Mutating a nanobody against a DUF2188 domain-containing protein

The starting design is a nanobody (VHH) that sits across a helix, a strand and a loop of its target, a DUF2188 domain-containing protein from Sphingomonadaceae. All structures and binding effects described here are computed, not measured.

Target sequence: MYQIIGVQTNGKEVAVAATAKAAEALTHFRAAQNLPFAQIRVLSPDGQQISGFELSRRYDAEIRATMD

Starting nanobody: QVQLQESGGGLVQPGGSLRLSCAASGFTFGYSVVSWVRQAPGEGREWVSSIFASTGSKWYADSVKGRFTIARDNVKNTLYLLMDSLKSDDTAVYYCAKYIEYPSGRPDYYWGQGTQVTVSS

Predicted complex (target, then binder):
């Protein structure tokens, strides 16, 4: 599962979303940019922290894989 | 155009319940994320809860888990926050916020004007 983690202004981390698909994760990541978090982190399904750019690359790969 | 209007706030005693509503107009197809954010007097804004419109997936801040429920009525195009077991620390102005992604990929963000919730004995 991709995880979108919001770091609250008091430093506490909370899961804002968890989803299997990069497309949904990217939507949550973008939506969270306007929410009152000090930082937004993205974790890949294998637990690695990834950038928003890498999440976008994974979204593109998912779209290509579902095209027939 | 998208417009947001919160309602349902008020004065309640500790342990009480309220249901907040956020009426939205101008929704189009596509992905959207709708959120509740609150701001207590003299404090910064705090994220409370979000719902992902297409899947109905729901997320909560730790401070409200088990007490608050976010829900959406797609027929009425309305977002709810059901608040139970209210505490004085829940006193705040509650805002509804919407993130919308258009087919062009350009994001827009919308905020309501807020509704006051006051929990006091």
């Amino acid at each position: 599962m991709y995880q979108i983690i919001g770091v609250q202004t008091n430093g506490k981390e909370v899961a804002v979303a968890a989803t299997a698909k990069a497309a949904e994760a990217l939507t949550h990541f973008r939506a969270a940019q306007n929410l009152p978090f000090a930082q937004i982190r993205v974790l890949s399904p294998d637990g690695q922290q990834i950038s928003g750019f890498e999440l976008s690359r994974r979204y593109d790969a998912e779209i290509r894989a579902t095209m027939d | 155009q998208v417009q947001l209007q919160e309602s349902g706030g008020g004065l309640v005693q500790p342990g009480g319940s309220l249901r907040l509503s956020c009426a939205a107009s101008g929704f189009t197809f596509g992905y959207s994320v709708v959120s509740w954010v609150r701001q207590a007097p003299g404090e910064g804004r705090e994220w409370v809860s979000s719902i992902f419109a297409s899947t109905g997936s729901k997320w909560y801040a730790d401070s409200v888990k088990g007490r608050f429920t976010i829900a959406r009525d797609n027929v009425k195009n309305t977002l709810y926050l059901l608040m139970d077991s209210l505490k004085s620390d829940d006193t705040a102005v509650y805002y509804c916020a919407k993130y919308i992604e258009y087919p062009s990929g350009r994001p827009d963000y919308y905020w309501g004007q807020g509704t006051q919730v006051t929990v006091s004995s």

Numbering runs sequentially along each chain and follows no antibody scheme. Along the target helix, the binder's Phe52 lies against Glu24, Thr27 and His28, its Val33 against Ala31, and its Tyr99 against Arg30 and Ala31. The binder's Glu101 and Tyr109 add polar contacts to this helix. At the loop that follows, binder Ser35 meets Leu35, while binder Val37 and Arg45 meet Pro36. The binder's Trp59 covers the target strand from Val16 to Ala18, and its Trp47 spans strand and loop.

Every mutation below is in the binder, and each design is compared with the working design, the best one up to that point.

1. Tyrosine 109 to phenylalanine alters a CDR3 residue that hydrogen-bonds to the backbone of target Arg30 and touches Ala31 and Asn34. The mutation is predicted to be helpful and enters the working design. Phe109 rests on target Asn34 and Leu35, while binder Trp47 loses contact with Leu35. A nonpolar ring beside that leucine may be worth more than the hydrogen bond.

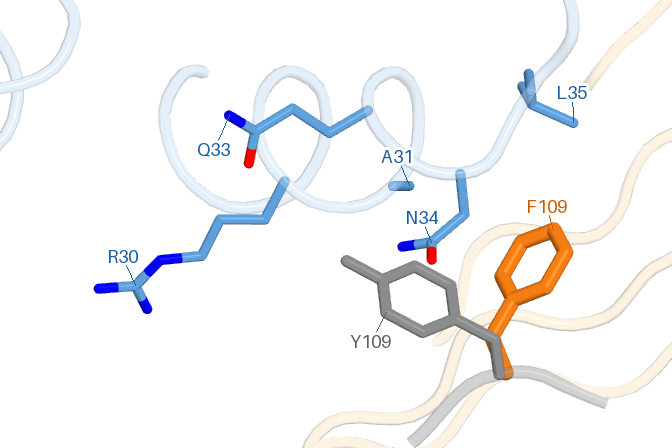
Tyrosine 109 (gray, old) to phenylalanine (orange, new), with target residues including Arg30, Asn34 and Leu35 in blue. These views use one predicted model apiece and draw its polar contacts as dashes; the text counts only contacts that most of the models share.

2. Serine 50 to aspartate comes with phenylalanine 109 to tyrosine. Ser50, in CDR2, only grazes target Leu35, and Phe109 lies against Asn34 and Leu35. This design is expected to be a much weaker binder and is set aside. It has no reliable modelled placement. Burying a charge near leucine is probably costly, though the design also undoes the previous gain.

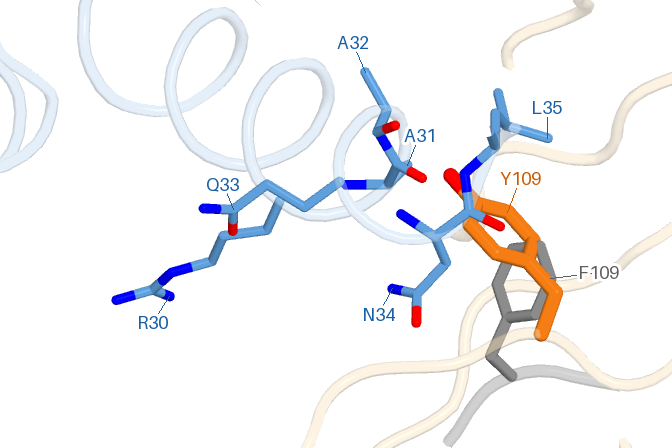
Phenylalanine 109 to tyrosine, overlaid on the earlier pose near target Arg30, Asn34 and Leu35.

3. Tyrosine 99 to valine shortens a CDR3 side chain that, in the working design, covers target Thr27, Arg30 and Ala31. The result is predicted to bind worse, so Tyr99 stays. Its position on the target is uncertain, but valine likely cannot reach along the helix as the ring does.

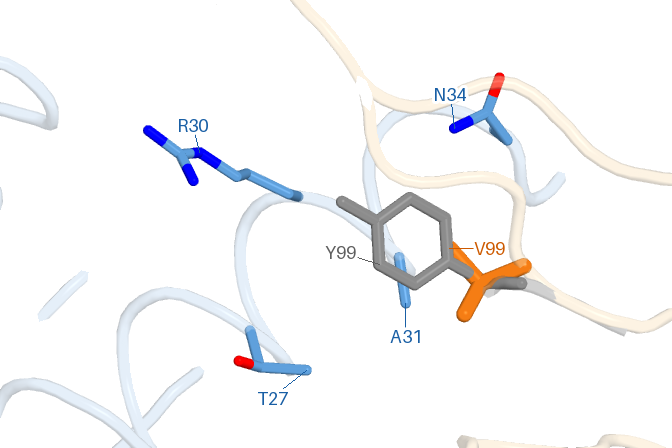
Tyrosine 99 to valine, overlaid on the earlier pose beside target Thr27, Arg30 and Ala31.

4. Tryptophan 59 to tyrosine is paired with phenylalanine 109 to tyrosine. Trp59, in CDR2, covers target Val16, Ala17 and Ala18, and Phe109 meets Asn34 and Leu35. The pair is inferior by the score and is dropped. Tyr59 keeps the strand contacts, reaches target His28 and hydrogen-bonds to Glu24, while Tyr109 touches only Asn34. Binder Ser35 loses Leu35, and binder Glu101 loses its hydrogen bond to Thr27. These losses may outweigh the gains, although Tyr109 alone could explain the decline.

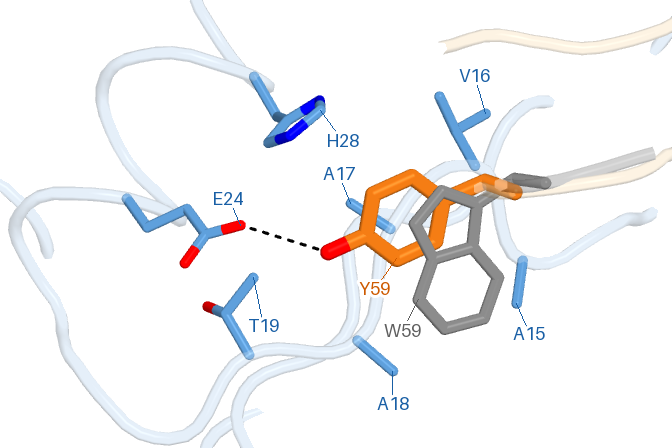
Tryptophan 59 to tyrosine, with target Val16, Ala18, Glu24 and His28.

5. Tyrosine 99 to isoleucine and phenylalanine 109 to tyrosine change the rings that together cover target Thr27, Arg30, Ala31, Asn34 and Leu35. The combination is predicted to be very harmful and is not kept. No dependable bound structure emerges. Like valine, isoleucine may be a poor substitute for the flat ring at 99, with Tyr109 probably adding to the cost.

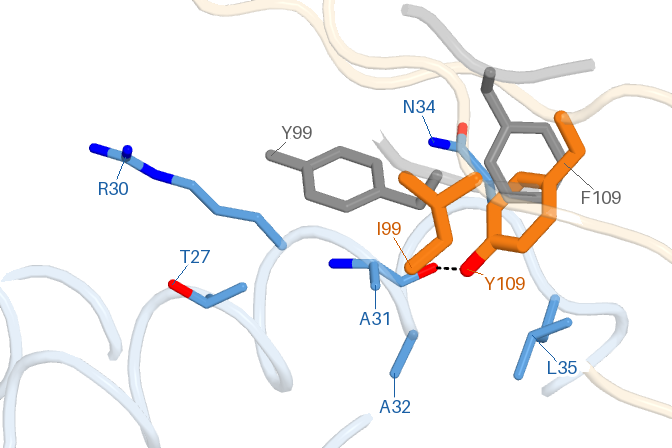
Tyrosine 99 to isoleucine and phenylalanine 109 to tyrosine, near target Thr27, Arg30, Ala31 and Leu35.

6. Tyrosine 31 to threonine, in CDR1, accompanies proline 107 to arginine, in CDR3. Tyr31 leans on target Thr27, and Pro107 has no lasting contact. This design is far superior by the score and becomes the working design. Thr31 only brushes Thr27, while Arg107 lies against target Arg30 despite their like charges. Arginines can stack, and binder Glu101 may offset the repulsion, but the gain cannot be assigned to either mutation alone.

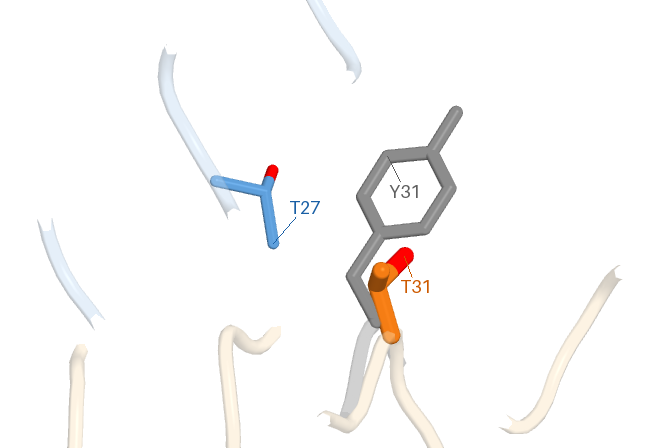
Tyrosine 31 to threonine, beside target Thr27.

7. Serine 35 to glycine removes the CDR1 side chain that meets target Leu35. Predicted binding is far worse, and Ser35 is retained. The variant cannot be placed with confidence. Glycine may leave a gap at the interface or loosen the binder's backbone.

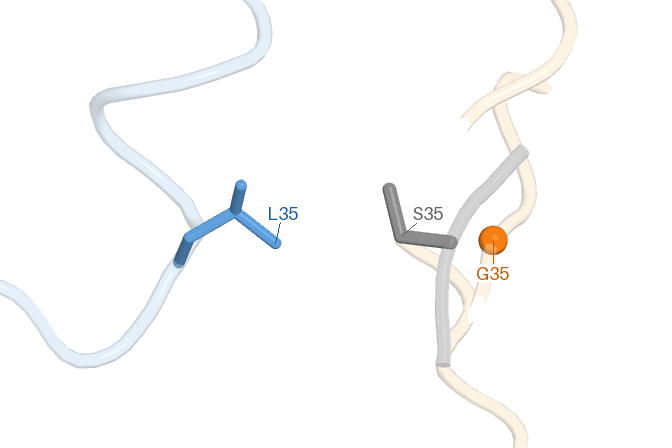
Serine 35 to glycine, beside target Leu35.

8. Glutamate 101 to histidine replaces the CDR3 residue that hydrogen-bonds to target Thr27 and forms a salt bridge with Arg30. A much weaker binder is expected, so the working design stands. The model gives no trustworthy pose, but a mostly neutral histidine would presumably forfeit the charge pairing.

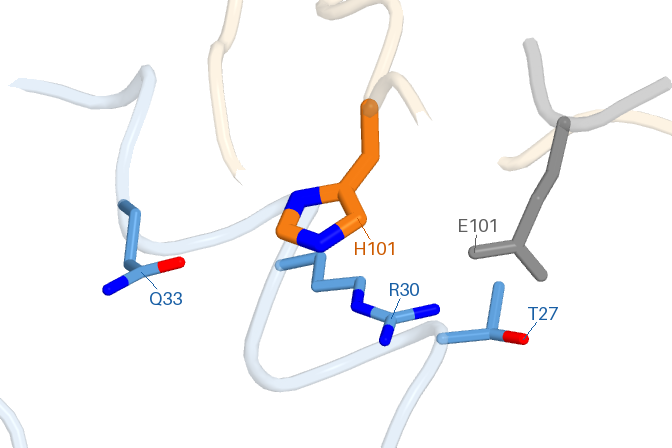
Glutamate 101 to histidine, overlaid on the earlier pose near target Thr27, Arg30 and Gln33.

9. Glutamate 101 to threonine and arginine 107 to glutamine neutralize side chains that contact target Arg30, with Glu101 also holding Thr27. Together they are predicted to be very harmful, and neither is kept. Thr101 makes no persistent contact, and Gln107 hardly reaches Arg30. Loss of the salt bridge is again a likely cause, though losing Arg107 may contribute.

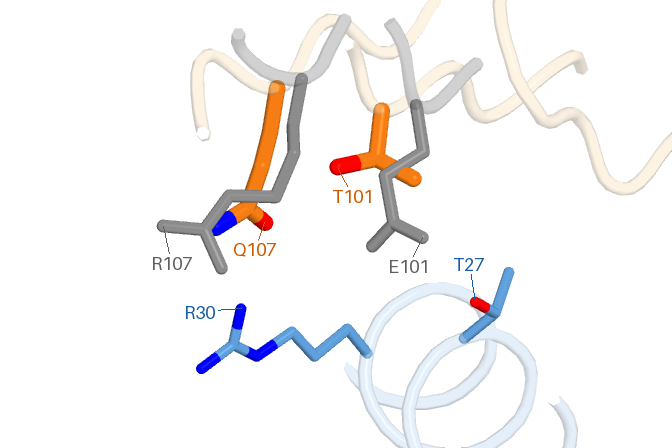
Glutamate 101 to threonine and arginine 107 to glutamine, with target Thr27 and Arg30.

10. Serine 35 to arginine and phenylalanine 109 to tryptophan enlarge residues that border target Leu35, with Phe109 also touching Asn34. By the score the design is far inferior, and it is discarded. Its binding mode is unresolved. Crowding around Leu35 and a buried charge are both plausible causes.

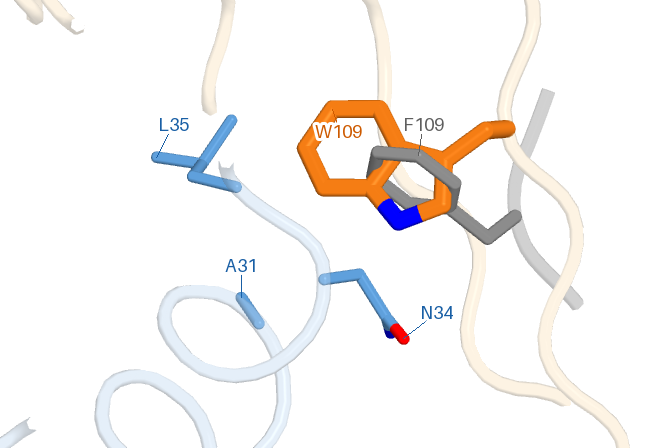
Phenylalanine 109 to tryptophan, near target Ala31, Asn34 and Leu35.

11. Serine 35 to tryptophan joins arginine 107 to glutamine, at positions touching target Leu35 and Arg30 respectively. This design is predicted to bind far worse and is not carried forward. Trp35 contacts target Ala31 and Leu35, and binder Val33 gains His28, but Gln107 only skims Arg30. In the framework, Val37 loses target Pro36 and Trp47 loses a backbone hydrogen bond to target Gln8. The bulky ring may wedge the framework away, although its effect is not isolated.

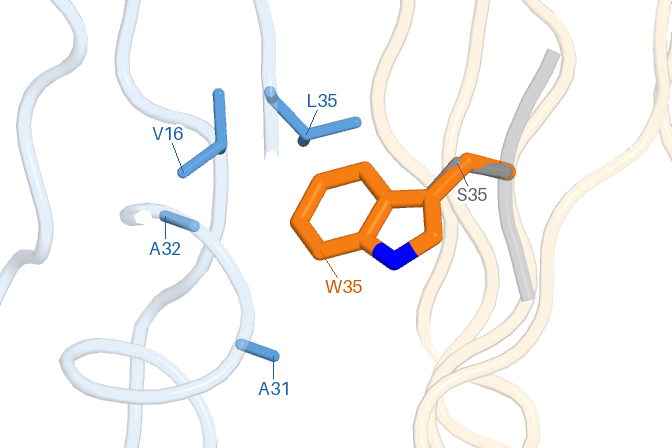
Serine 35 to tryptophan, among target Val16, Ala31, Ala32 and Leu35.

12. Valine 34 to tryptophan is combined with phenylalanine 109 to valine. Val34, in CDR1, has no stable contact with the target, whereas Phe109 touches Asn34 and Leu35. The design is expected to be a stronger binder and takes over as the working design. Trp34 also stays off the target, and Val109 keeps only Asn34. The contacts do not explain the gain, and either mutation could be responsible.

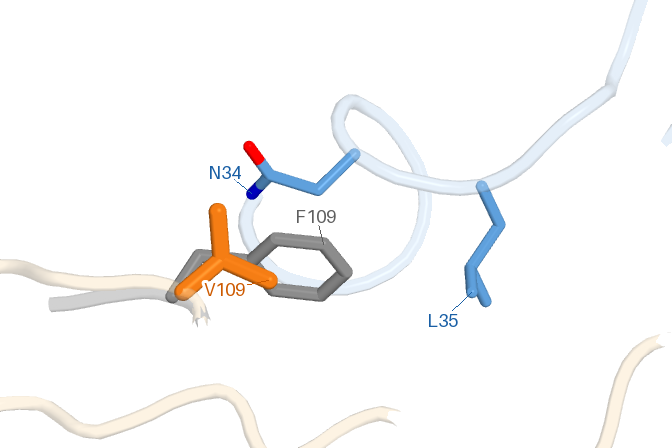
Phenylalanine 109 to valine, beside target Asn34 and Leu35.

13. Phenylalanine 52 to isoleucine replaces the CDR2 ring lying on target Glu24, Thr27 and His28. The mutation is predicted to be very harmful, so Phe52 remains. Ile52 keeps Glu24 and His28 but loses Thr27. Its branch next to the backbone may fit this site poorly.

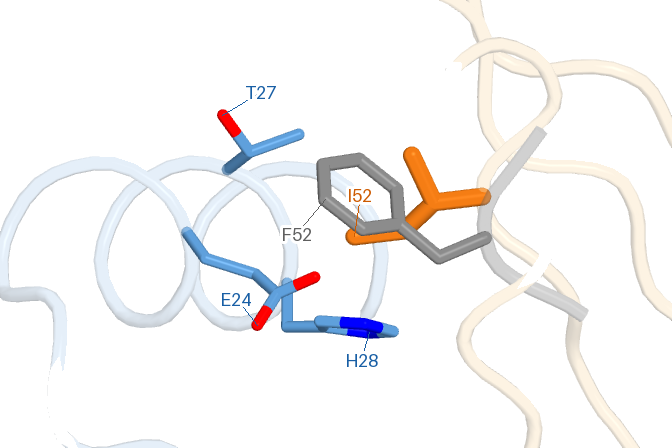
Phenylalanine 52 to isoleucine, with target Glu24, Thr27 and His28.

14. Tryptophan 59 to isoleucine comes with glutamate 101 to tryptophan. Trp59 now covers target His28 as well as Val16 to Ala18, and Glu101 holds Thr27 and Arg30. Far worse binding is predicted, and both mutations are dropped. No convincing complex is modelled. The design probably gives up both strand coverage and the salt bridge.

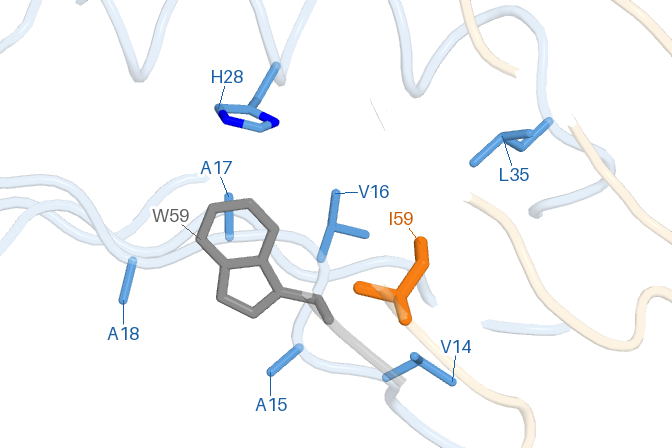
Tryptophan 59 to isoleucine, near target Val16, Ala17, Ala18 and His28.

15. Phenylalanine 52 to leucine again changes the residue on target Glu24, Thr27 and His28. It is predicted to be harmless, scoring about the same, and the working design keeps Phe52. Leu52 touches only Glu24, while binder Val33 picks up His28. Leucine retains less direct contact than isoleucine yet fares better, which suggests that side-chain shape matters more here than contact alone.

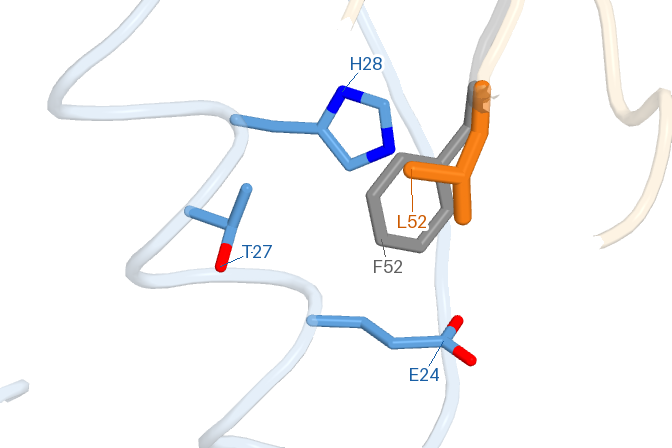
Phenylalanine 52 to leucine, with target Glu24, Thr27 and His28.

16. Phenylalanine 52 to tyrosine is paired with valine 109 to phenylalanine. Phe52 lies on target Glu24, Thr27 and His28, and Val109 on Asn34. The design is inferior by the score and is not adopted. Tyr52 keeps the same partners and Phe109 regains target Leu35, so the contacts offer no clear reason, and neither mutation can be singled out.

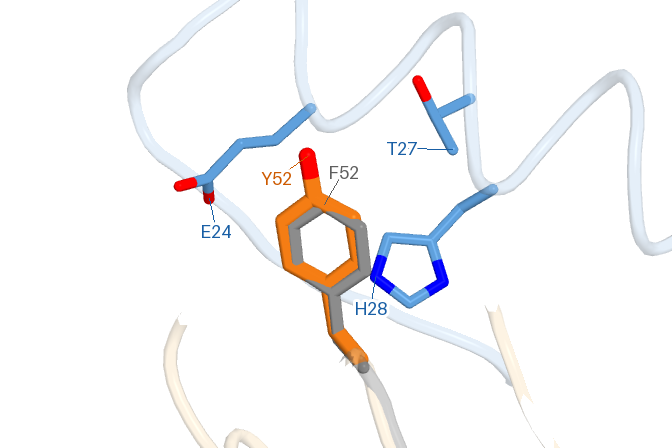
Phenylalanine 52 to tyrosine, with target Glu24, Thr27 and His28.

The best overall is design 12, which has a confidently modelled interface and is predicted to bind far better than the start. It carries tyrosine 31 to threonine, valine 34 to tryptophan, proline 107 to arginine and tyrosine 109 to valine.

Final nanobody: QVQLQESGGGLVQPGGSLRLSCAASGFTFGTSVWSWVRQAPGEGREWVSSIFASTGSKWYADSVKGRFTIARDNVKNTLYLLMDSLKSDDTAVYYCAKYIEYPSGRRDVYWGQGTQVTVSS

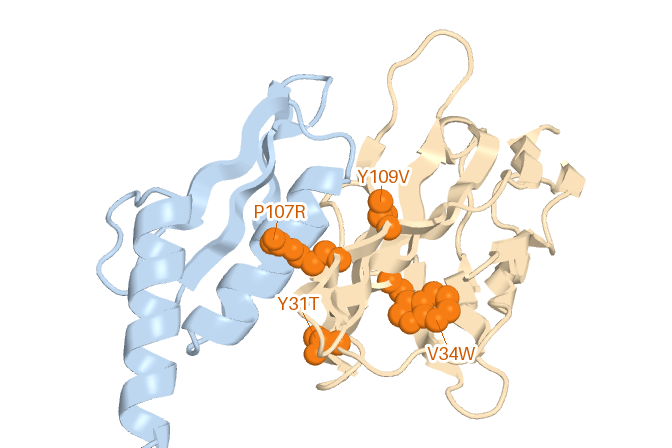
The final complex, with the target in pale blue, the binder in pale orange and side chains that differ from the start as orange spheres.

Against the target helix, the predictions favor a binder with glutamate at 101 to pair with Arg30 and Thr27, an aromatic ring at 99 over Arg30 and Ala31, and phenylalanine or leucine at 52 beside Glu24. Near target Leu35, they favor a small serine at 35 and a nonpolar phenylalanine or valine at 109. The binder's Trp59 and its framework residues Val37, Arg45, Trp47 and Trp111 cover the target's strand and loop. Binder Thr31 with Arg107, and Trp34 with Val109, are supported only as pairs.

The predictions argue against removing the negative charge at 101, and against valine at 99, isoleucine at 52, glycine at 35 and tyrosine at 109. Bulky residues at 35, aspartate at 50 and smaller side chains at 59 also look unfavorable, though each appears only alongside another mutation.